Mutations in a minibinder against a bacterial cupin protein

The target is a bacterial Cupin type-2 domain-containing protein.

Target sequence: MLSVESITSLLISNNGREPGARTNWHTHPKGQVLLVLEGEGWYQEKGKTAQAIKKGDVVNIPDNVEHWHGASADHGLVHVAISNYQGEENVTWLSPVTEEEYDSVH

Starting binder sequence: RYMKSLGITIRNEENSPEFQEYIAKAFKIMVKIAKSDDSTEEKFKKIKKLAKRIAKKFPGADVKVYESDGDGGQIEVSFIV

Co-folded model of the target and the binder:
């Protein structure tokens, strides 16, 4: 369920030439909610097993949890991302998700 | 093929109980839209319209809607003030 303290931002797209479009690892100081509109993809918190996501799924991402999300290798992903600010910050971008990390979720 | 997204941002300053109740109701509608058989474009149109209504009713929340859509040449890091 969408928490009363969510939401701002989001982002992302990919250059479209690469299967497996995905965000960098990142955090949101006031969390994020993803709502998947179409397609399928992955959500992963650092140190945990990736979670498959598909049309109609809601992902509640807790404050300051390092994570990434992105499309599957075979299909695109369309989602709404809802984030909230803490002061002037809503996201901290970290390192790219490597090919090895991405491939490990399949 | 592309990862495509619609960003909606809300500033922390507009966090009244009335706003939060309105957002909860709006989110339920967004979930219904997401599960519908509408085309992706229709889903975006409906969700964008709903987000614009929130922005008009609660201008202090500074709700902004960004759309990343295209032929796939851009990485967007969007956050809205």

All structures and outcomes described here come from a structure prediction model rather than from measurement, so real binding may differ.

1. The binder mutations Leu6 to Thr and Phe79 to Ser leave predicted affinity about the same, and the starting design remains the parent sequence. In the binder's first strand, Leu6 rests on target Val80 and pairs its backbone with target His79 and Ala81; threonine keeps none of this. Loop residue 79 has little contact to lose. The binder shifts and finds new contacts at target Gly16 and Gly56, which may compensate.

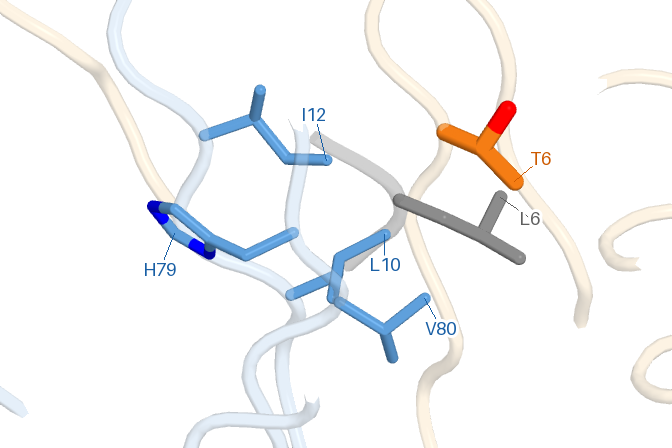
Leu6 to Thr beside target Leu10, Ile12, His79 and Val80, with the old side chain gray, the new one orange and target residues blue. The close-ups each come from a single predicted structure, whose polar contacts are dashed; the text follows the consensus of the predictions, so the two can differ.

2. Changing binder Tyr2 to Pro lowers predicted affinity, so the mutant is dropped. Proline touches target Arg17, but the backbone hydrogen bond to target Leu77 disappears, as does the distant pairing of binder Ile10 with target Tyr85. Lacking an amide hydrogen, proline probably suits this paired strand poorly.

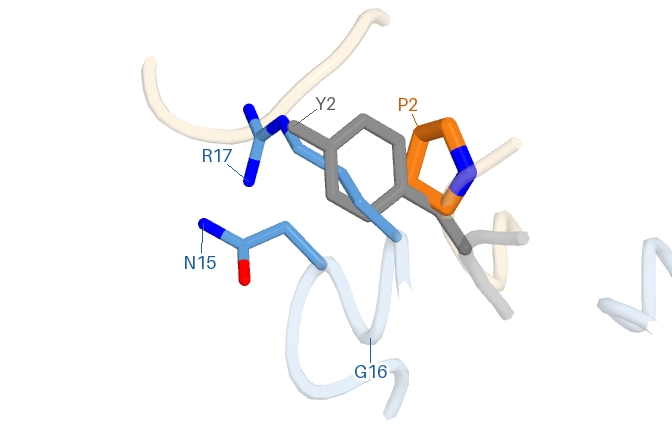
Tyr2 to Pro, with target Asn15, Gly16 and Arg17.

3. With Ile10 to Leu and Asn12 to Gln, the binder ranks about level, and the parent sequence stays. Leu10 preserves the backbone pairing with target Tyr85 and extends it to Ser83, while Gln12 reaches target Asn84 through a backbone hydrogen bond. These conservative replacements seem to leave the strand's end similarly anchored.

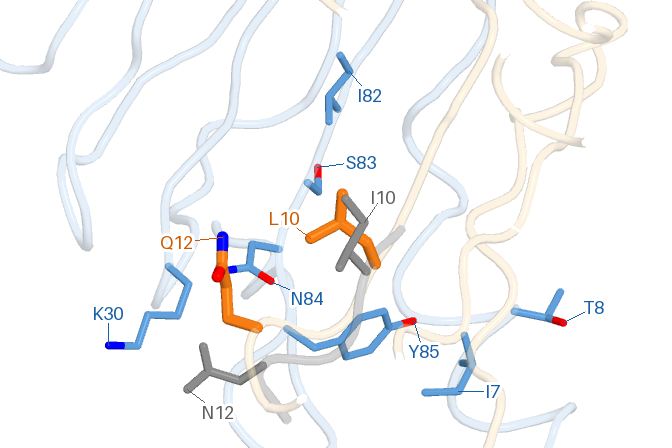
Ile10 to Leu and Asn12 to Gln, near target Ile82, Ser83, Asn84 and Tyr85.

4. Binder Phe79 to Glu makes little difference to predicted affinity and is not retained. The phenylalanine only grazes target Tyr85 and Asn90, and glutamate finds no lasting partner. As the pose moves, the first strand trades contacts at target Arg22, Gly70 and Val78 for others at Ile12, Asn14 and Asn15.

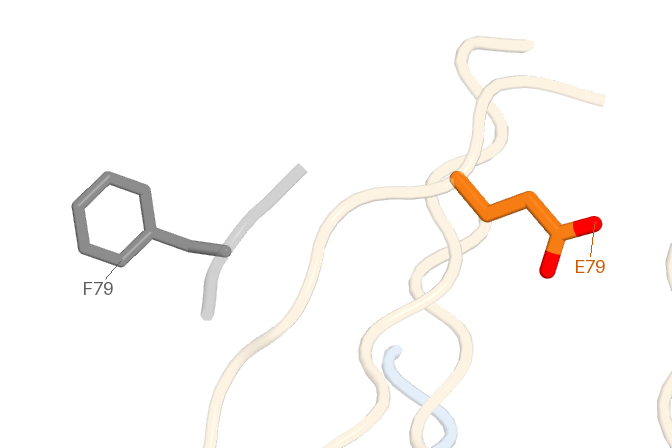
Phe79 to Glu, with the old binder laid onto the new pose and no target residue near enough to draw.

5. Lys28 to Phe, in the binder's first helix, gives a poorer predicted binder and is set aside. Neither side chain steadily engages the target. Contacts fade elsewhere, including that of neighbouring Phe27 with target Val58, but nothing at position 28 itself explains the decline.

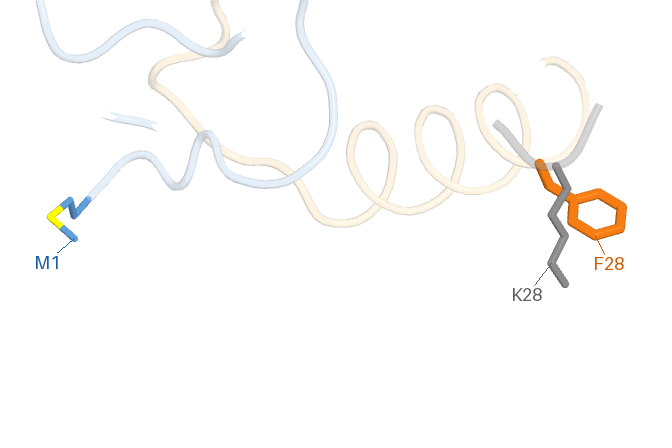
Lys28 to Phe, with target Met1.

6. The modelled interaction gets weaker with the binder loop mutations Asn12 to Tyr and Ile80 to Phe, and neither is kept. Tyrosine forfeits the hydrogen bond to target Asn84, neither ring settles on the target, and binder Ile10 unpairs from target Tyr85. Added bulk at either site may dislodge the strand's end.

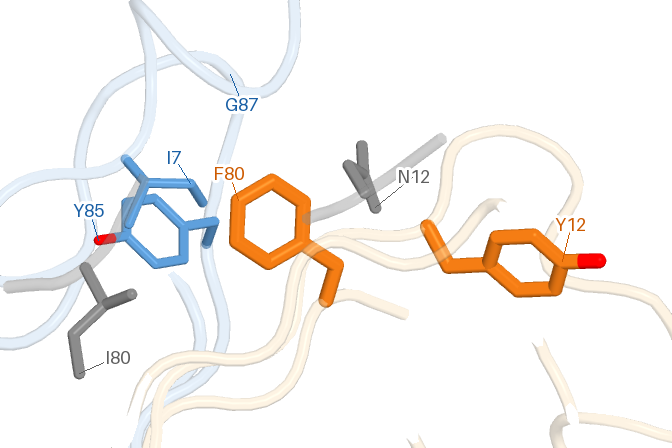
Asn12 to Tyr and Ile80 to Phe near target Ile7, Tyr85 and Gly87, with the old binder laid onto the new pose.

7. On changing binder Leu6 to Met, predicted affinity decreases, so leucine stays. Methionine maintains the backbone bonds to target His79 and Ala81 and the contact with Val80, leaving no clear local cause. The pose does shift, and binder Asn12 loses its hydrogen bond to target Asn84.

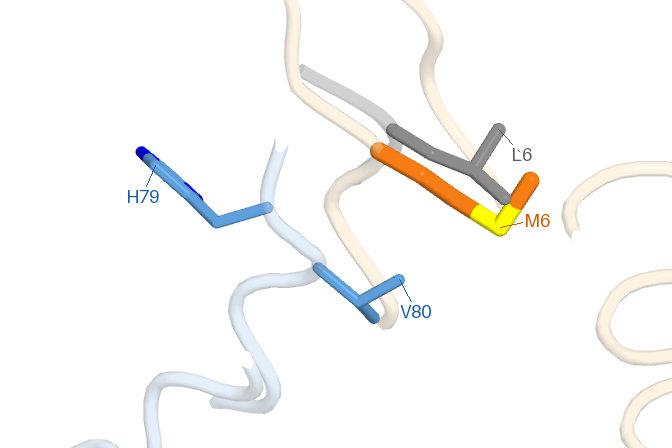
Leu6 to Met, beside target His79 and Val80.

8. Binder Lys4 to Arg makes predicted affinity far higher, and this mutant becomes the parent sequence. Like lysine, arginine lies against target Val78 and pairs its backbone with target Leu77 and His79. The benefit may come from the adjusted pose, in which binder Val31 meets target Leu35 and binder Asp71 forms a salt bridge with target Arg17.

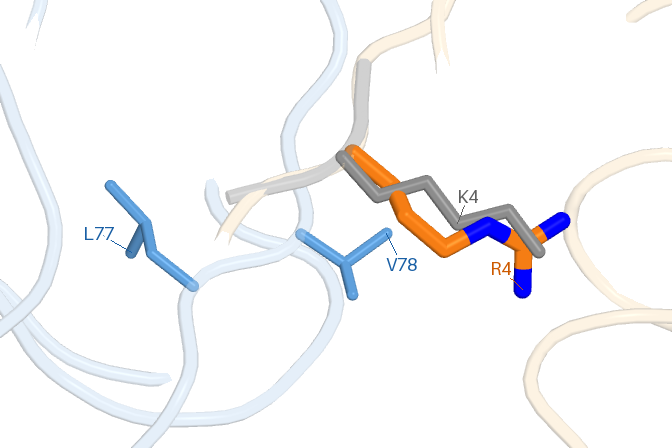
Lys4 to Arg, beside target Leu77 and Val78.

9. The mutant combining Met30 to Trp and Phe44 to Leu ranks far worse and is discarded. Tryptophan reaches target Ile82, but in the second helix Leu44 holds only target Leu37, where phenylalanine also covers Val78. Binder Phe27 leaves target Leu35 and Val58. Crowding at one site, lost volume at the other, or both may spoil the fit of the helices on this hydrophobic surface.

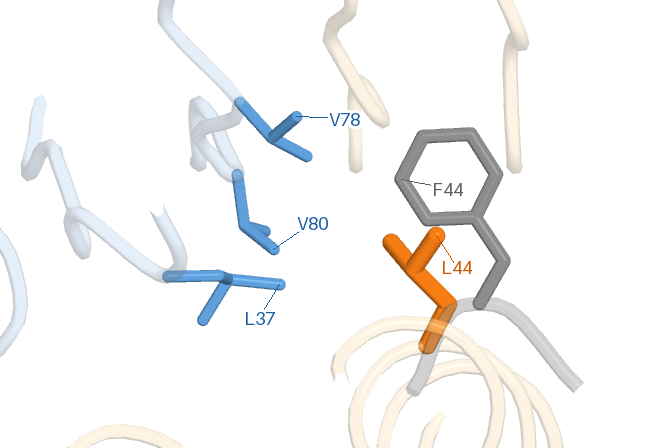
Phe44 to Leu, with target Leu37, Val78 and Val80.

10. Ile10 to Gln together with Tyr66 to Phe yields a far poorer predicted binder, which is not carried forward. Position 10 loses its backbone pairing with target Ser83 and Tyr85, and even binder Tyr2 separates from target Leu77. Position 66, in the second strand, has no stable target contact in either form. A polar residue at 10 may unsettle the first strand, although an indirect effect from 66 is possible.

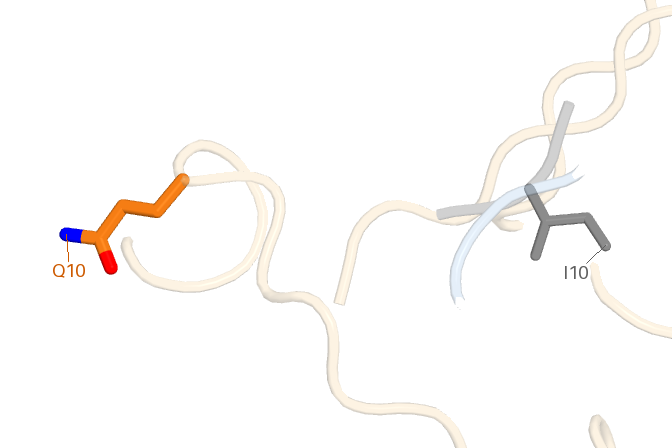
Ile10 to Gln, with the old binder laid onto the new pose and no target residue within drawing range.

11. Predicted affinity decreases sharply with binder Val31 to Gly and Glu76 to Ala, leaving the parent sequence in place. Glycine gives up target Leu35, and binder Phe27 comes away from target Val33, Leu35 and Val58. Loop residue 76 only skims the target either way. Glycine plausibly loosens the first helix, but the mutations are not tested apart.

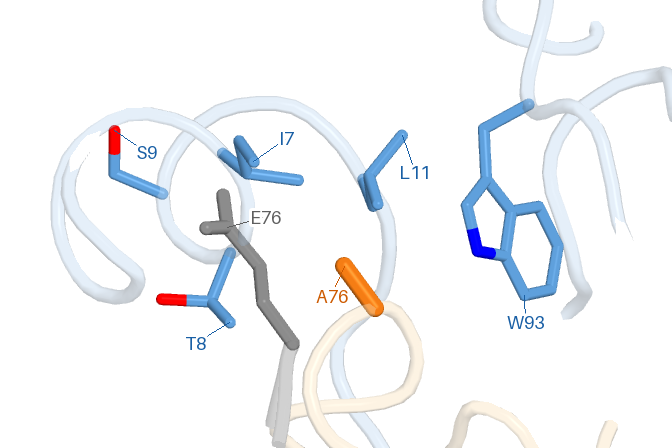
Glu76 to Ala, near target Thr8, Leu11 and Trp93.

12. With binder Arg1 to Ser and Phe79 to Glu, the modelled interaction gets stronger, and both enter the parent sequence. Arg1 lies against target Arg17, bringing positive charges together, whereas the small, neutral serine merely brushes target Gly16. Relief of that repulsion is a likely reason, since residue 79 has no steady partner and its mutation alone is neutral in mutant 4, albeit in an earlier parent sequence.

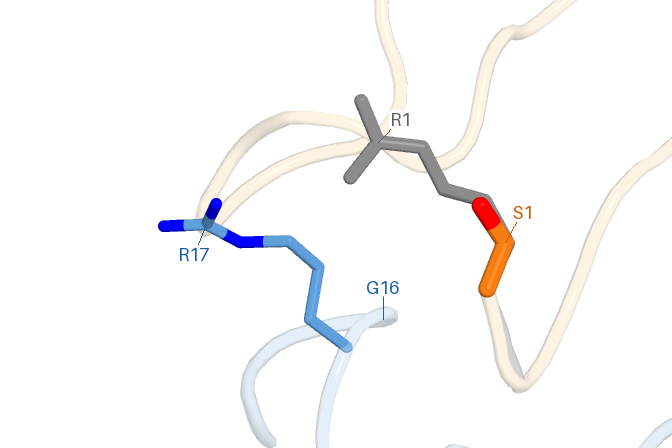
Arg1 to Ser, with target Gly16 and Arg17.

13. Binder Phe27 to Leu leaves the ranking essentially unchanged and is not adopted. The ring spans target Val33, Leu35, Val58 and Ile82, while leucine reaches only Val33. New contacts elsewhere, including a hydrogen bond from binder Ser1 to the backbone of target Ala21, may offset the smaller footprint.

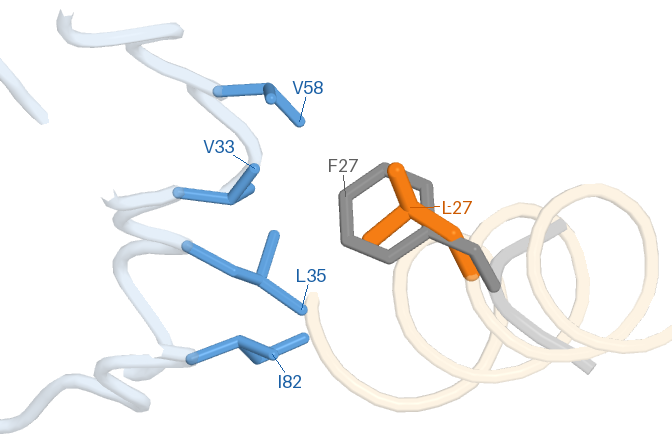
Phe27 to Leu, among target Val33, Leu35, Val58 and Ile82.

14. Predicted affinity holds steady on changing binder Val31 to Ile, so valine remains. The longer side chain touches target Val58 instead of Leu35, apparently an even exchange of hydrophobic partners.

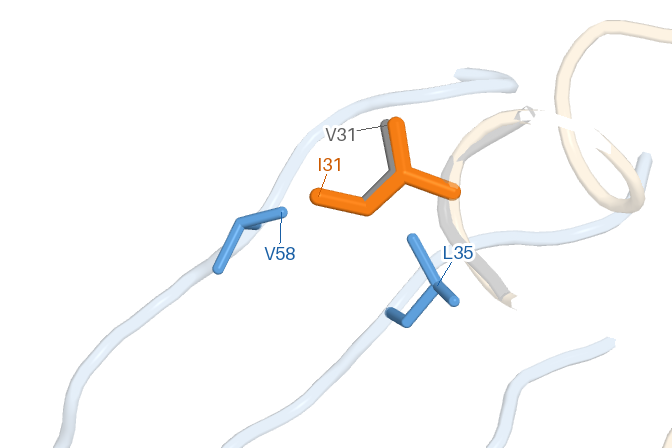
Val31 to Ile, with target Leu35 and Val58.

15. Tyr2 to Leu and Ser5 to Arg, both in the binder's first strand, make the modelled interaction much weaker and are rejected. Leucine retains the backbone bond to target Leu77 but loses the ring's contact with target Arg17. Residue 5 moves from target Leu10 to His79 and Ala81 as the pose shifts. Either the missing ring or the bulky new charge could be responsible.

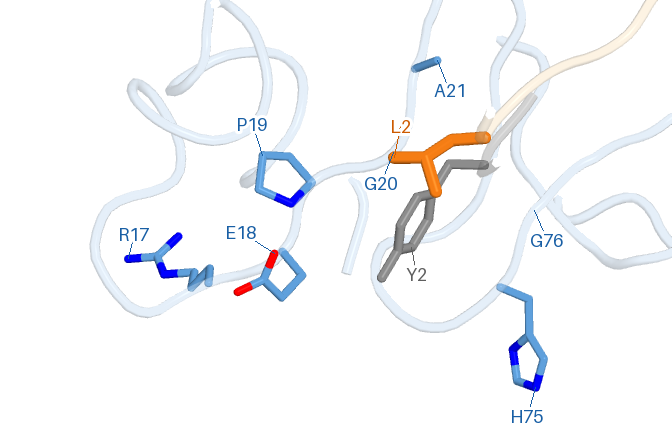
Tyr2 to Leu, near target Arg17, Pro19, His75 and Gly76.

16. A binder carrying Ile10 to Leu and Arg11 to Gln ranks worse and goes no further. Leu10 keeps the backbone pairing, and Gln11 still leans on target Tyr85, but the salt bridge to target Glu88 is gone. The lost charge is the likelier cause, since Leu10 is tolerated in mutant 3, though that comparison does not isolate it.

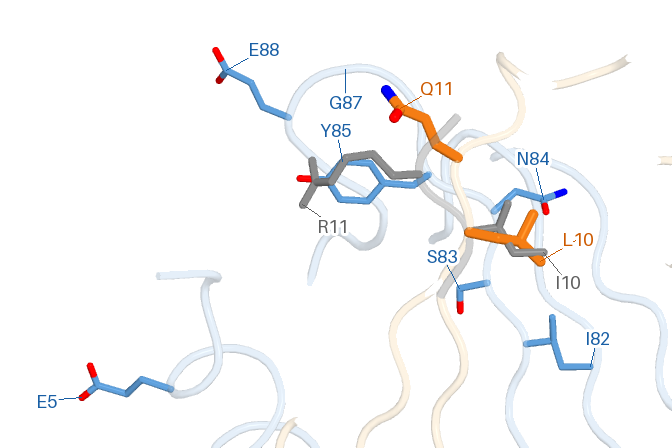
Ile10 to Leu and Arg11 to Gln, near target Ser83, Tyr85 and Glu88.

17. Predicted affinity increases with binder Gly7 to Asn and Thr40 to Val, and both join the parent sequence. Valine, similar in shape to threonine but nonpolar, keeps the second helix on target Val78 and adds contact with Glu38. Residue 7 only grazes target Ala81 before and after, though replacing glycine may stiffen the strand. Either mutation could supply the gain.

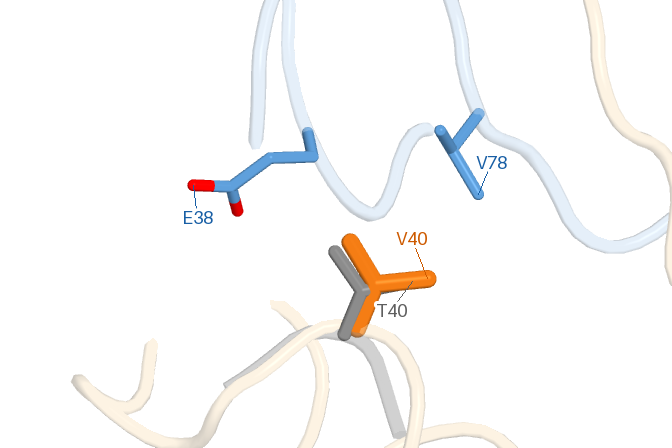
Thr40 to Val, beside target Glu38 and Val78.

18. Binder Phe27 to Leu with Asp71 to Glu has no appreciable effect on predicted affinity, and the parent sequence is kept. Leucine again holds only target Val33, while loop residue 71 drifts from the fringe of target Trp93 to that of Arg22 and Thr23. The full reach of the ring at 27 appears dispensable.

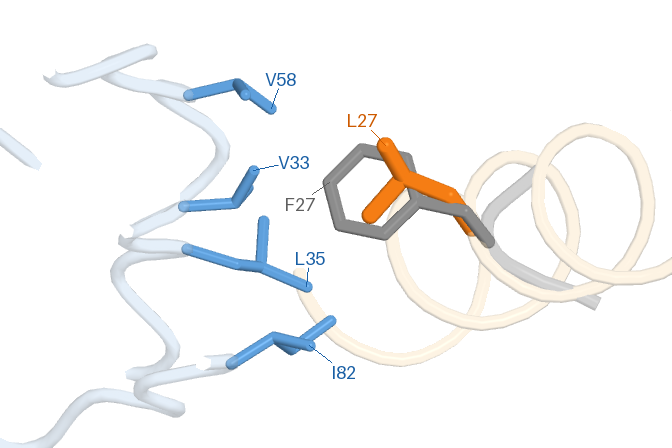
Phe27 to Leu, with target Val33, Leu35, Val58 and Ile82.

19. Ala34 to Tyr and Asp71 to Ala produce a much poorer predicted binder and are not kept. Tyrosine adds target Gly56 and Val58 to alanine's partners, Leu35 and Leu37, but its helix neighbours Phe27, Val31 and Lys35 each lose contact with part of the target. Residue 71 stays peripheral. The large ring may prop the helix away from the surface, although the loop mutation could contribute.

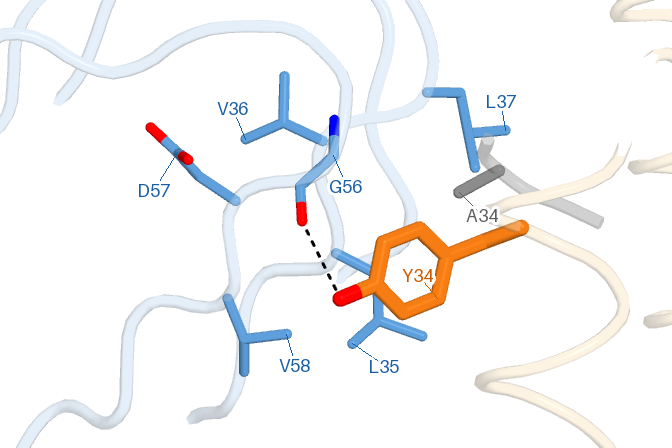
Ala34 to Tyr, among target Leu35, Leu37, Gly56 and Val58.

The best design overall is mutant 17, which ranks far better than the start and has a confidently predicted interface. It carries Arg1 to Ser, Lys4 to Arg, Gly7 to Asn, Thr40 to Val and Phe79 to Glu.

Final binder sequence: SYMRSLNITIRNEENSPEFQEYIAKAFKIMVKIAKSDDSVEEKFKKIKKLAKRIAKKFPGADVKVYESDGDGGQIEVSEIV

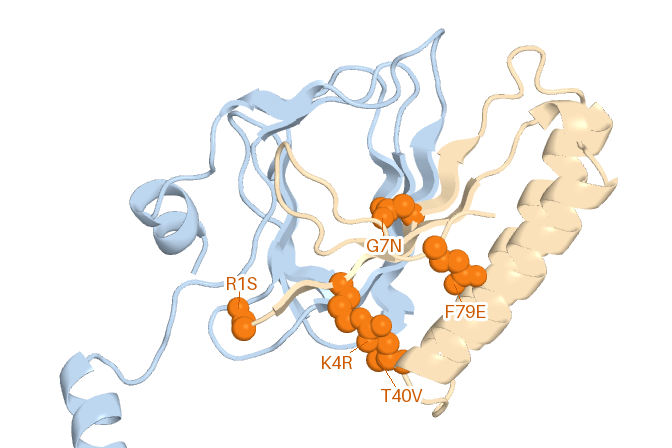
The whole final complex, with the target pale blue, the binder pale orange and side chains that differ from the start as orange spheres.

The predictions favor a binder whose first strand pairs, through the backbone of positions 2, 4, 6, 8 and 10, with the target stretch from Leu77 to Tyr85. Side chains still matter along this strand. Arginine at 4, over target Val78, gives the only gain traceable to a single mutation. Tyrosine serves well at 2, leucine ranks above methionine at 6, and isoleucine or leucine suits 10. At the ends, paired mutations suggest a small neutral residue at 1, near target Arg17, and a positive one at 11, near target Glu88.

The predictions also favor helices that cover target Val33, Leu35, Leu37, Val58, Val78 and Val80 with suitably sized hydrophobic side chains: phenylalanine or leucine at binder position 27, valine or isoleucine at 31, alanine at 34, valine at 40 and phenylalanine at 44. Binder Met3, Lys43 and Ile47 also support the interface but are never varied. Proline at 2 and phenylalanine at 28 are best avoided. Judging from double mutants, so are glutamine at 10, glycine at 31 and bulky residues at 5, 12, 30 or 34, where an added contact, if any, can accompany a weaker modelled interaction overall.